# Reshaping a nanobody interface against a Methylococcales toxin

A phenylalanine on a strand of the target, a toxin from Methylococcales, stood out at the modelled site, where the starting nanobody gathered hydrophobic side chains around its ring.

Target sequence: MPQYKFTGQAEGDLDAIVEYTLENWGQSQAAKYIDGLEALLENLTHAPSLGLNQDTVFKDLLSFPYAIHVVYYVETADGITVIRILHKRTDTKRHISVTQKMQ

Starting nanobody: QVQLQESGGGLVQAGGSLRLSCAGSGRTSSILMVAWFRQAPGKEREFVSSIWLPGGVTVYRDSVKGRFTIARDNAANAVYLQMNSLKPEDTAVYYCAALDGSTARFYWGQGTQVTVSS

Co-folded model of the target and the binder:
């Protein structure tokens, strides 16, 4: 069954997003944002090629923009692995390394 | 359920402009994001632009930044993609997609052909 998984850093990214959206947008808007993010991840799991090629960061890395964030992921045999979820203004190369793909 | 209809495609000379529209019908109040994708023959579908509807945040792929503009047309219950300074490499079928927060699904239009002649 297709599924998405998170690296430890991606789990931390999600936690930070939940905290930020709750603090700054309130519970109703935060819930919509997180629900939408989960919906996006489920769709990427079934159609990983929808993402933008980010091979310049590292091989097989894909990205998909989600509002003020960008989801970075790789395709796996049974879905995707989310590498990071970074703010769209974040310097990707400084915050993603080849070793995260291997974890 | 949401239904999407693209329009505005066609044949245009390089350097020209087209305006695509993605009109929504049905239950559109829970749509969080609208995105445009394109697919050239023999290639995979690729992201072009998106708009996050609650806050109006827009994103563009690098190759179209500065030439394409995505915006919401509230009066028409639609999202449009203004495409200026078109190049032959922009030739593709353009699809709009909507992320529905209540159903957790992407809904896709059927696509509209854009052909840019050199």

That residue, target Phe64, met binder Met33, Phe37 and Phe47. Nearby, the binder's CDR2 loop covered target Tyr33 and Pro65 through Ala67, while CDR3 lay along a target helix from Gly36 to Asn43. Numbering is sequential along each chain and follows no antibody scheme. All structures and outcomes here were computed, with no affinity measurements behind them.

## 1. Positions 57 and 105

The first variant swapped binder valine 57 to arginine and arginine 105 to valine. Val57 in CDR2 had grazed target Ala67, Ile68 and Lys88, and Arg105 in CDR3 had brushed target Ala39 and Asn43. The pair ranked far lower than the start and gave no reliable pose. A positive charge near Lys88 may have been unwelcome, but either swap could have been responsible.

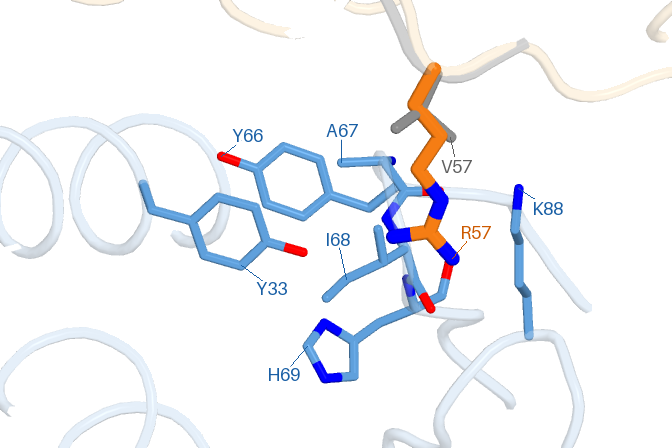
Valine 57 to arginine, overlaid on the earlier pose near target Ala67, Ile68 and Lys88, with the old side chain gray, the new one orange and target residues blue. Only one of the repeated predictions is pictured each time, with dashes for its possible hydrogen bonds; the text goes by what most predictions agree on, which may be fewer bonds.

## 2. Positions 57 and 59

In CDR2, valine 57 went to glutamate and valine 59 to isoleucine. Val57 had skimmed target Ala67, Ile68 and Lys88, while Val59 had rested on target Pro65. The combination was predicted to be strongly deleterious, and its placement was uncertain. Both charges had now fared badly at position 57, suggesting a preference for nonpolar side chains, though neither was tested alone.

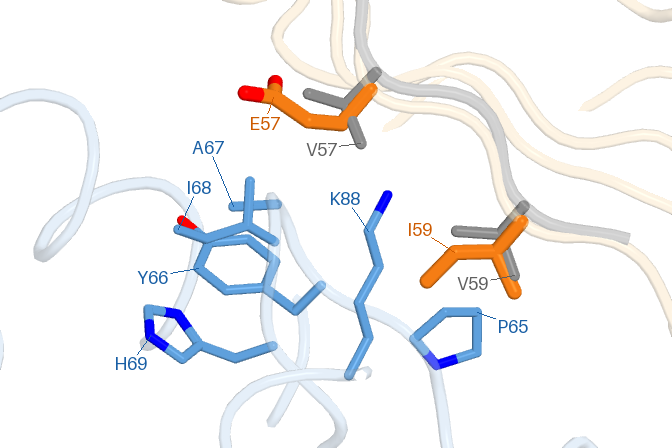
Valine 57 to glutamate and valine 59 to isoleucine, with target Pro65, Ala67, Ile68 and Lys88.

## 3. Positions 52 and 104

Tryptophan 52 to methionine in CDR2 was paired with alanine 104 to isoleucine in CDR3. Trp52 had lain against target Tyr33, Tyr66 and Ala67, and Ala104 against target Ala39. These swaps were expected to reduce affinity sharply. No dependable pose emerged, perhaps because the tyrosines lost an aromatic partner or because isoleucine crowded the helix.

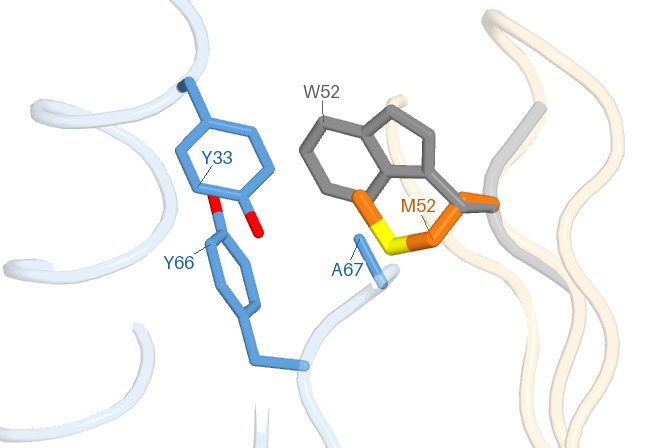
Tryptophan 52 to methionine, overlaid on the earlier pose beside target Tyr33, Tyr66 and Ala67.

## 4. Position 106

Swapping phenylalanine 106 to serine removed a CDR3 ring that had touched target Leu40 and Asn43. This variant ranked far below the start and could not be placed with confidence. Small, polar serine probably left a hydrophobic patch uncovered.

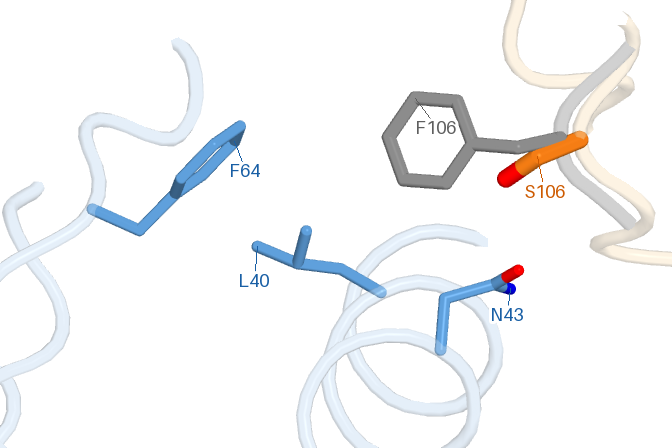
Phenylalanine 106 to serine, overlaid on the earlier pose near target Leu40, Asn43 and Phe64.

## 5. Position 99

Leucine 99 to glycine deleted a CDR3 side chain that had nestled against target Gly36 and Ala39. The prediction was strongly deleterious, with no trustworthy pose. Such small target residues leave a shallow hollow on a helix, which leucine likely filled. Glycine may also have loosened the loop.

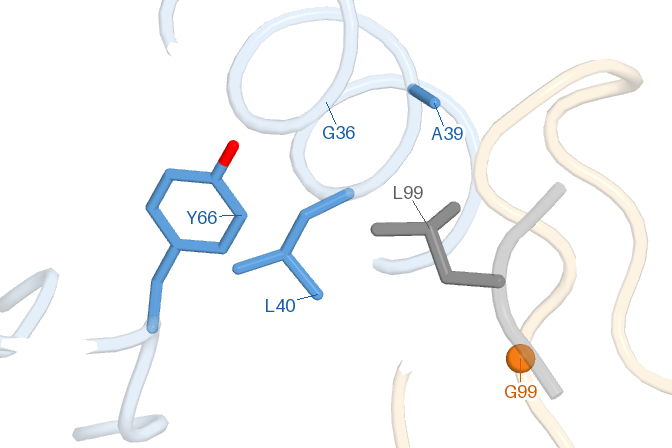
Leucine 99 to glycine, with target Gly36, Ala39 and Leu40.

## 6. Position 106

Binder phenylalanine 106 to glutamine replaced the ring on target Leu40 and Asn43 with an amide. A large reduction in affinity was expected, and the binding geometry was unresolved. Glutamine reaches farther than serine, so length apparently could not substitute for nonpolar surface.

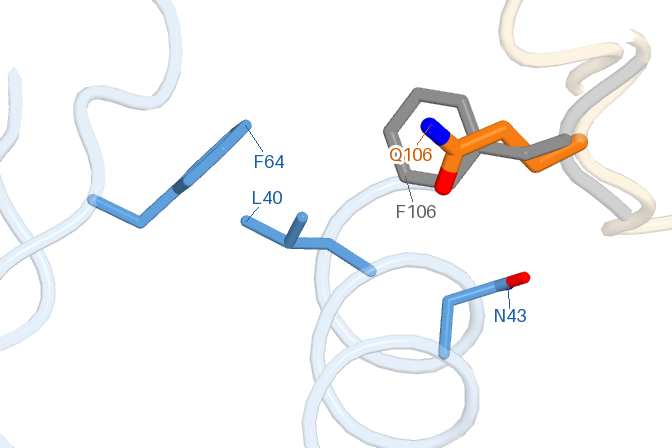
Phenylalanine 106 to glutamine, overlaid on the earlier pose near target Leu40, Asn43 and Phe64.

## 7. Positions 59 and 106

This variant combined binder valine 59 to isoleucine with phenylalanine 106 to methionine. Val59 had touched target Pro65, and Phe106 target Leu40 and Asn43. It ranked much lower, without a credible pose, so the start remained the current lead. Flexible methionine may have fitted poorly, although Ile59, also present in variant 2, could equally have been the cause.

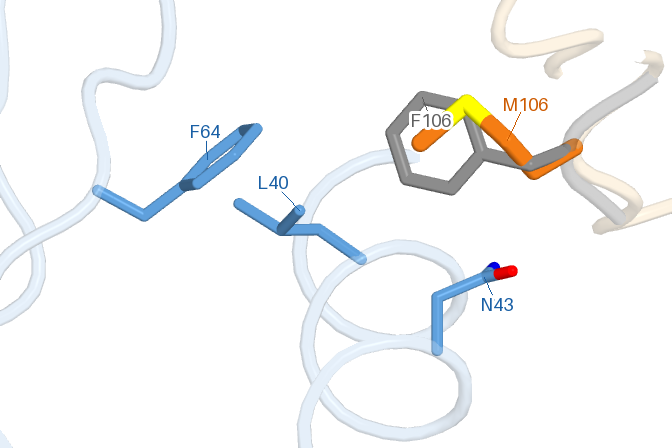
Phenylalanine 106 to methionine, with target Leu40, Asn43 and Phe64.

## 8. Position 55

Glycine 55 to leucine added a side chain at a CDR2 position that had made no consistent target contact. The swap was predicted to be strongly beneficial, and this variant became the current lead. Leu55 settled against target Trp25. Elsewhere, binder Trp52 gained contact with target Lys32, and binder Phe47 lost target Leu52. Burying leucine against the broad indole ring probably extended the hydrophobic interface.

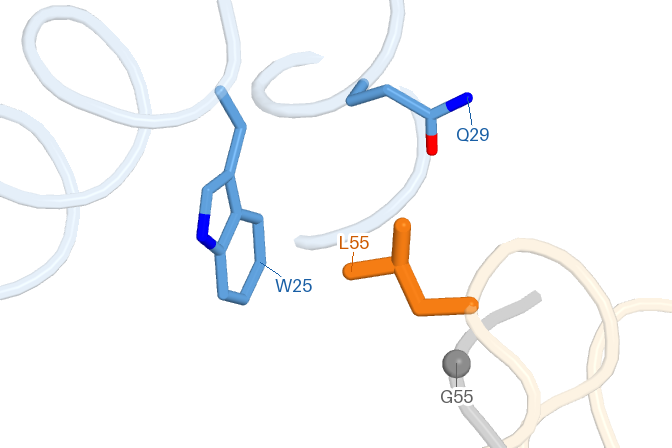
Glycine 55 to leucine, with target Trp25 and Gln29.

## 9. Position 54

With Leu55 carried forward, the neighboring proline 54 was swapped to glutamine. Pro54 had only brushed target Gln29 and Lys32. The variant ranked far lower than the current lead and yielded no reliable pose. Such light contacts hardly explained the drop, but proline's constrained backbone may have held CDR2 in shape.

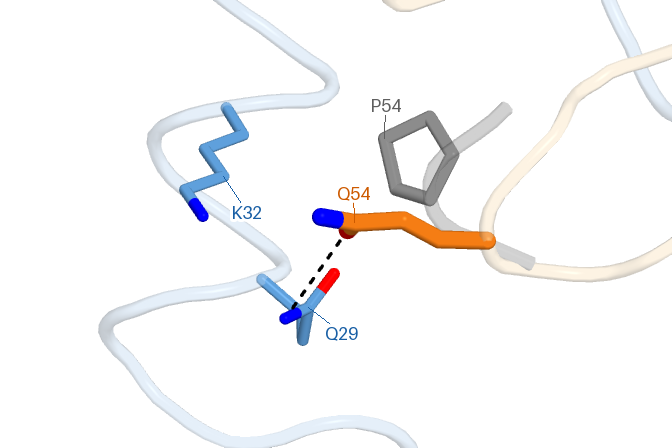
Proline 54 to glutamine, with target Gln29 and Lys32.

## 10. Positions 52 and 57

Tryptophan 52 to phenylalanine and valine 57 to isoleucine came together in CDR2. In the current lead, Trp52 had contacted target Lys32, Tyr33, Gly36, Tyr66 and Ala67, and Val57 target Ala67 and Ile68. The pair was expected to enhance affinity, and both swaps were kept.

Phe52 retained target Tyr33, Tyr66 and Ala67, while Ile57 added target Trp25 to valine's contacts. Binder Leu32 also gained target Asp35, and binder Met33 gained target Tyr66. Isoleucine's longer reach or a snugger fit around the smaller ring may have helped, but their contributions were not separated.

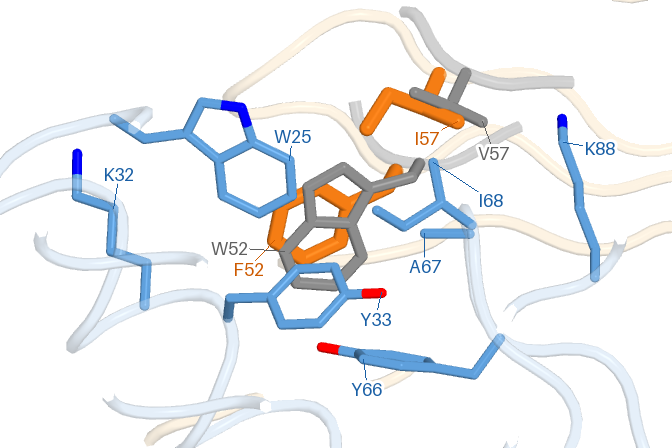
Tryptophan 52 to phenylalanine and valine 57 to isoleucine, with target Trp25, Tyr33, Tyr66, Ala67 and Ile68.

## 11. Position 106

Next came binder phenylalanine 106 to leucine. Phe106 had pressed on target Leu40 and Asn43, with a backbone hydrogen bond to the latter. The variant ranked higher and took over as the current lead. Leu106 kept both interactions with Asn43 but gave up Leu40, so contacts alone did not explain the gain. Compact nonpolar bulk may have suited this spot, though serine, glutamine and methionine had been tried before CDR2 changed.

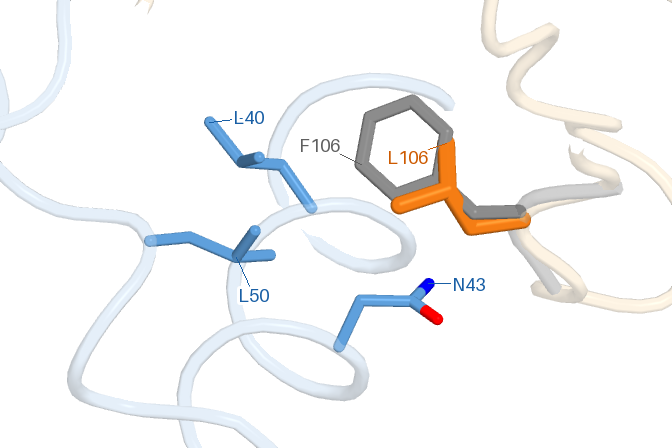
Phenylalanine 106 to leucine, with target Leu40, Asn43 and Leu50.

## 12. Positions 32 and 55

Leucine 32 to histidine in CDR1 accompanied leucine 55 to asparagine in CDR2. Binder Leu32 had leaned on target Lys32 and Asp35, and Leu55 on target Trp25 and Gln29. Together they were predicted to be deleterious.

His32 stayed against target Lys32 and hydrogen-bonded to its backbone but lost Asp35. Asn55 only skimmed leucine's former partners, and among other shifts, binder Phe52 lost target Tyr66. New hydrogen bonding apparently did not repay the lost packing, although neither swap could be blamed alone.

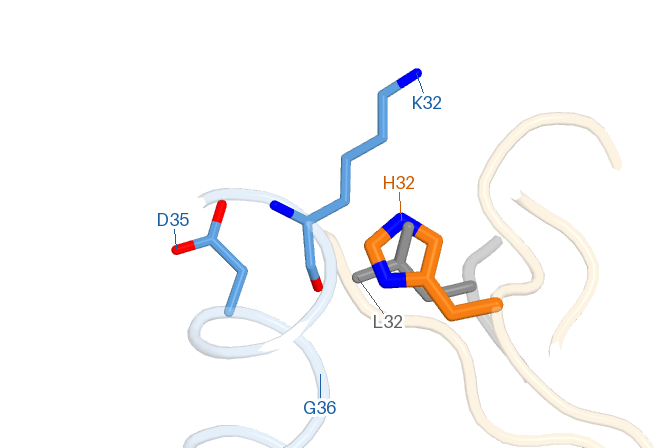
Leucine 32 to histidine, with target Lys32, Asp35 and Gly36.

## 13. Position 101

In CDR3, glycine 101, which had grazed target Asp35, was swapped to leucine. The predicted effect was neutral, and the current lead kept its glycine. Leu101 lay against Asp35, but binder Leu32 lost that same partner and framework contacts shifted. The swap seemingly traded one contact for another on a charged residue with little hydrophobic surface to offer.

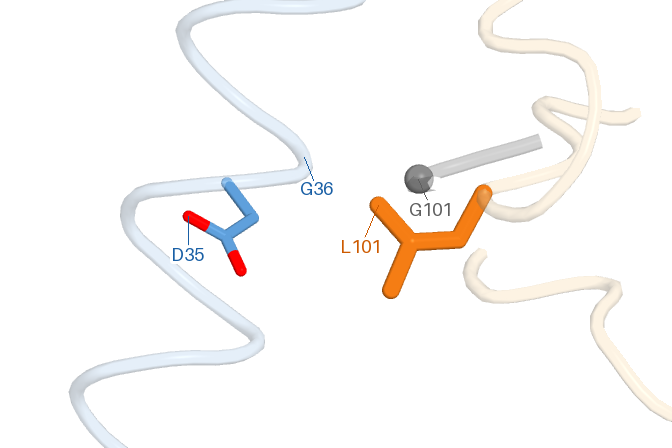
Glycine 101 to leucine, with target Asp35 and Gly36.

## 14. Position 105

Arginine 105 to aspartate reversed a CDR3 charge at a position only lightly touching target Asn43. Affinity was expected to fall. Asp105 remained just as marginal, while binder Leu32 lost target Lys32 and Asp35, and framework contacts rearranged around target Leu50. Local contacts offered no explanation, so arginine may have acted indirectly on the loop's position.

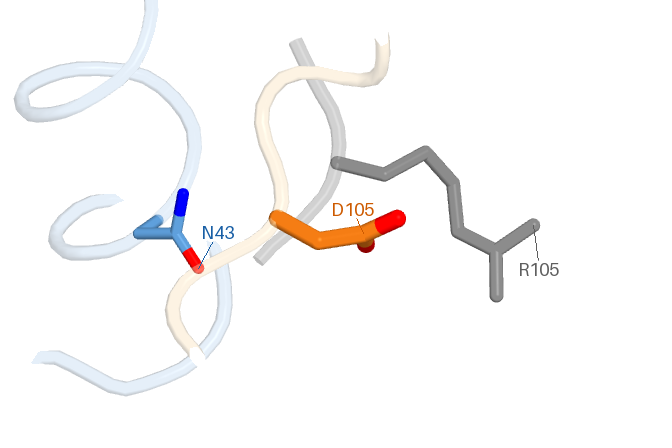
Arginine 105 to aspartate, with target Asn43.

## 15. Position 57

Binder isoleucine 57, seated against target Trp25, Ala67 and Ile68, was swapped to serine. This ranked far below the current lead. Ser57 lost Trp25 and scarcely reached the other two. Binder Leu55 exchanged target Gln29 for Tyr33, and binder Leu32 lost target Asp35. This single swap supported the inference that position 57 needed hydrophobic bulk to bridge the target's helix and loop.

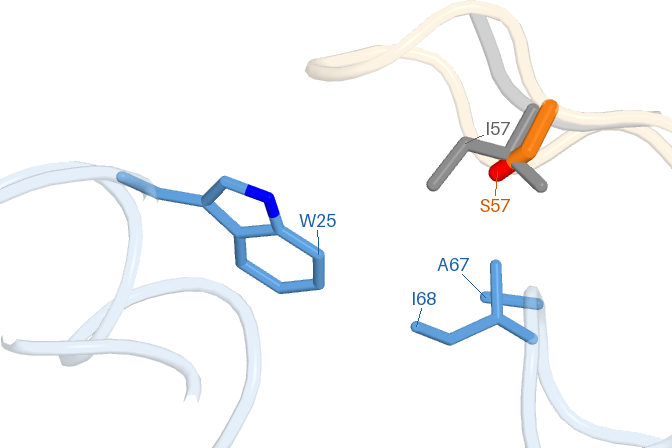
Isoleucine 57 to serine, with target Trp25, Ala67 and Ile68.

## 16. Position 105

Binder arginine 105 to leucine put a nonpolar side chain where arginine had brushed target Asn43. It was predicted to be deleterious. Leu105 made the same faint contact, binder Leu32 again lost target Lys32 and Asp35, and binder Phe37 moved from target Leu50 to Leu52 and Pro65. Similar losses with aspartate and leucine suggested that arginine helped orient the binder, by means the contacts did not reveal.

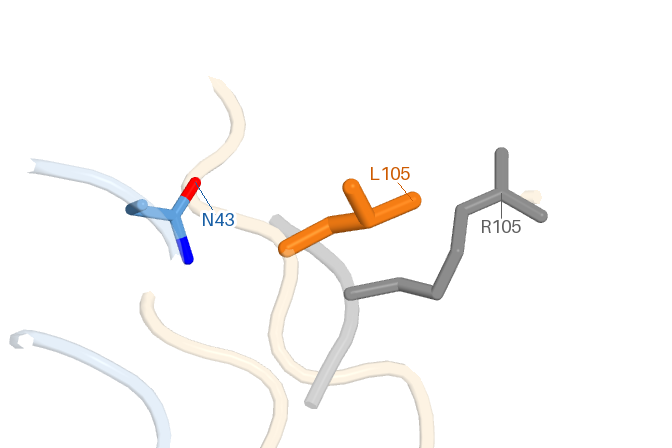
Arginine 105 to leucine, with target Asn43.

## The final design and what the target favored

Variant 11 was the best overall, ranking far above the start with a confidently predicted interface. It carried tryptophan 52 to phenylalanine, glycine 55 to leucine, valine 57 to isoleucine and phenylalanine 106 to leucine.

Final nanobody: QVQLQESGGGLVQAGGSLRLSCAGSGRTSSILMVAWFRQAPGKEREFVSSIFLPLGITVYRDSVKGRFTIARDNAANAVYLQMNSLKPEDTAVYYCAALDGSTARLYWGQGTQVTVSS

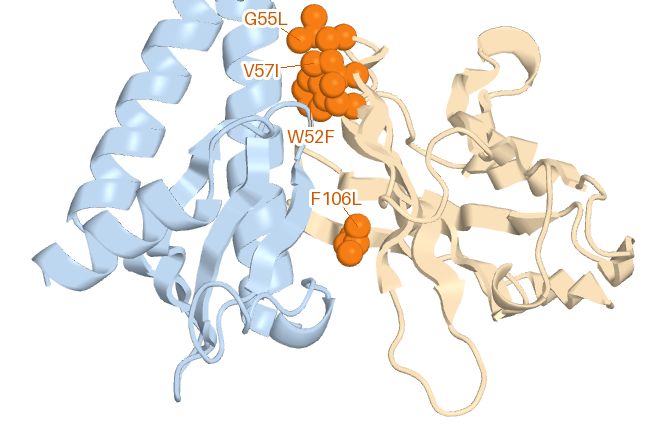
The whole final complex, with the target pale blue, the binder pale orange and side chains that differ from the start as orange spheres.

The predictions favored a largely hydrophobic binder face. In CDR2, that meant aliphatic side chains at 55 and 57 around target Trp25, an aromatic ring at 52 against target Tyr33 and Tyr66, proline at 54, and probably valine at 59 on target Pro65. In CDR3, they favored leucine at 99 over target Gly36 and Ala39, arginine at 105, leucine at 106 and probably a small residue at 104, with backbone hydrogen bonds from 104 and 106 to target Asn43. Framework Phe37, Phe47 and Trp108, never swapped, covered the patch formed by target Leu50, Phe64 and Pro65.

The predictions argued against polar side chains at binder positions 57 and 106, and less certainly at 55. They also discouraged stripping Leu99 or treating the lightly contacting Pro54 and Arg105 as dispensable. Added hydrophobic bulk was predicted to pay beside target Trp25, but made no clear difference beside target Asp35.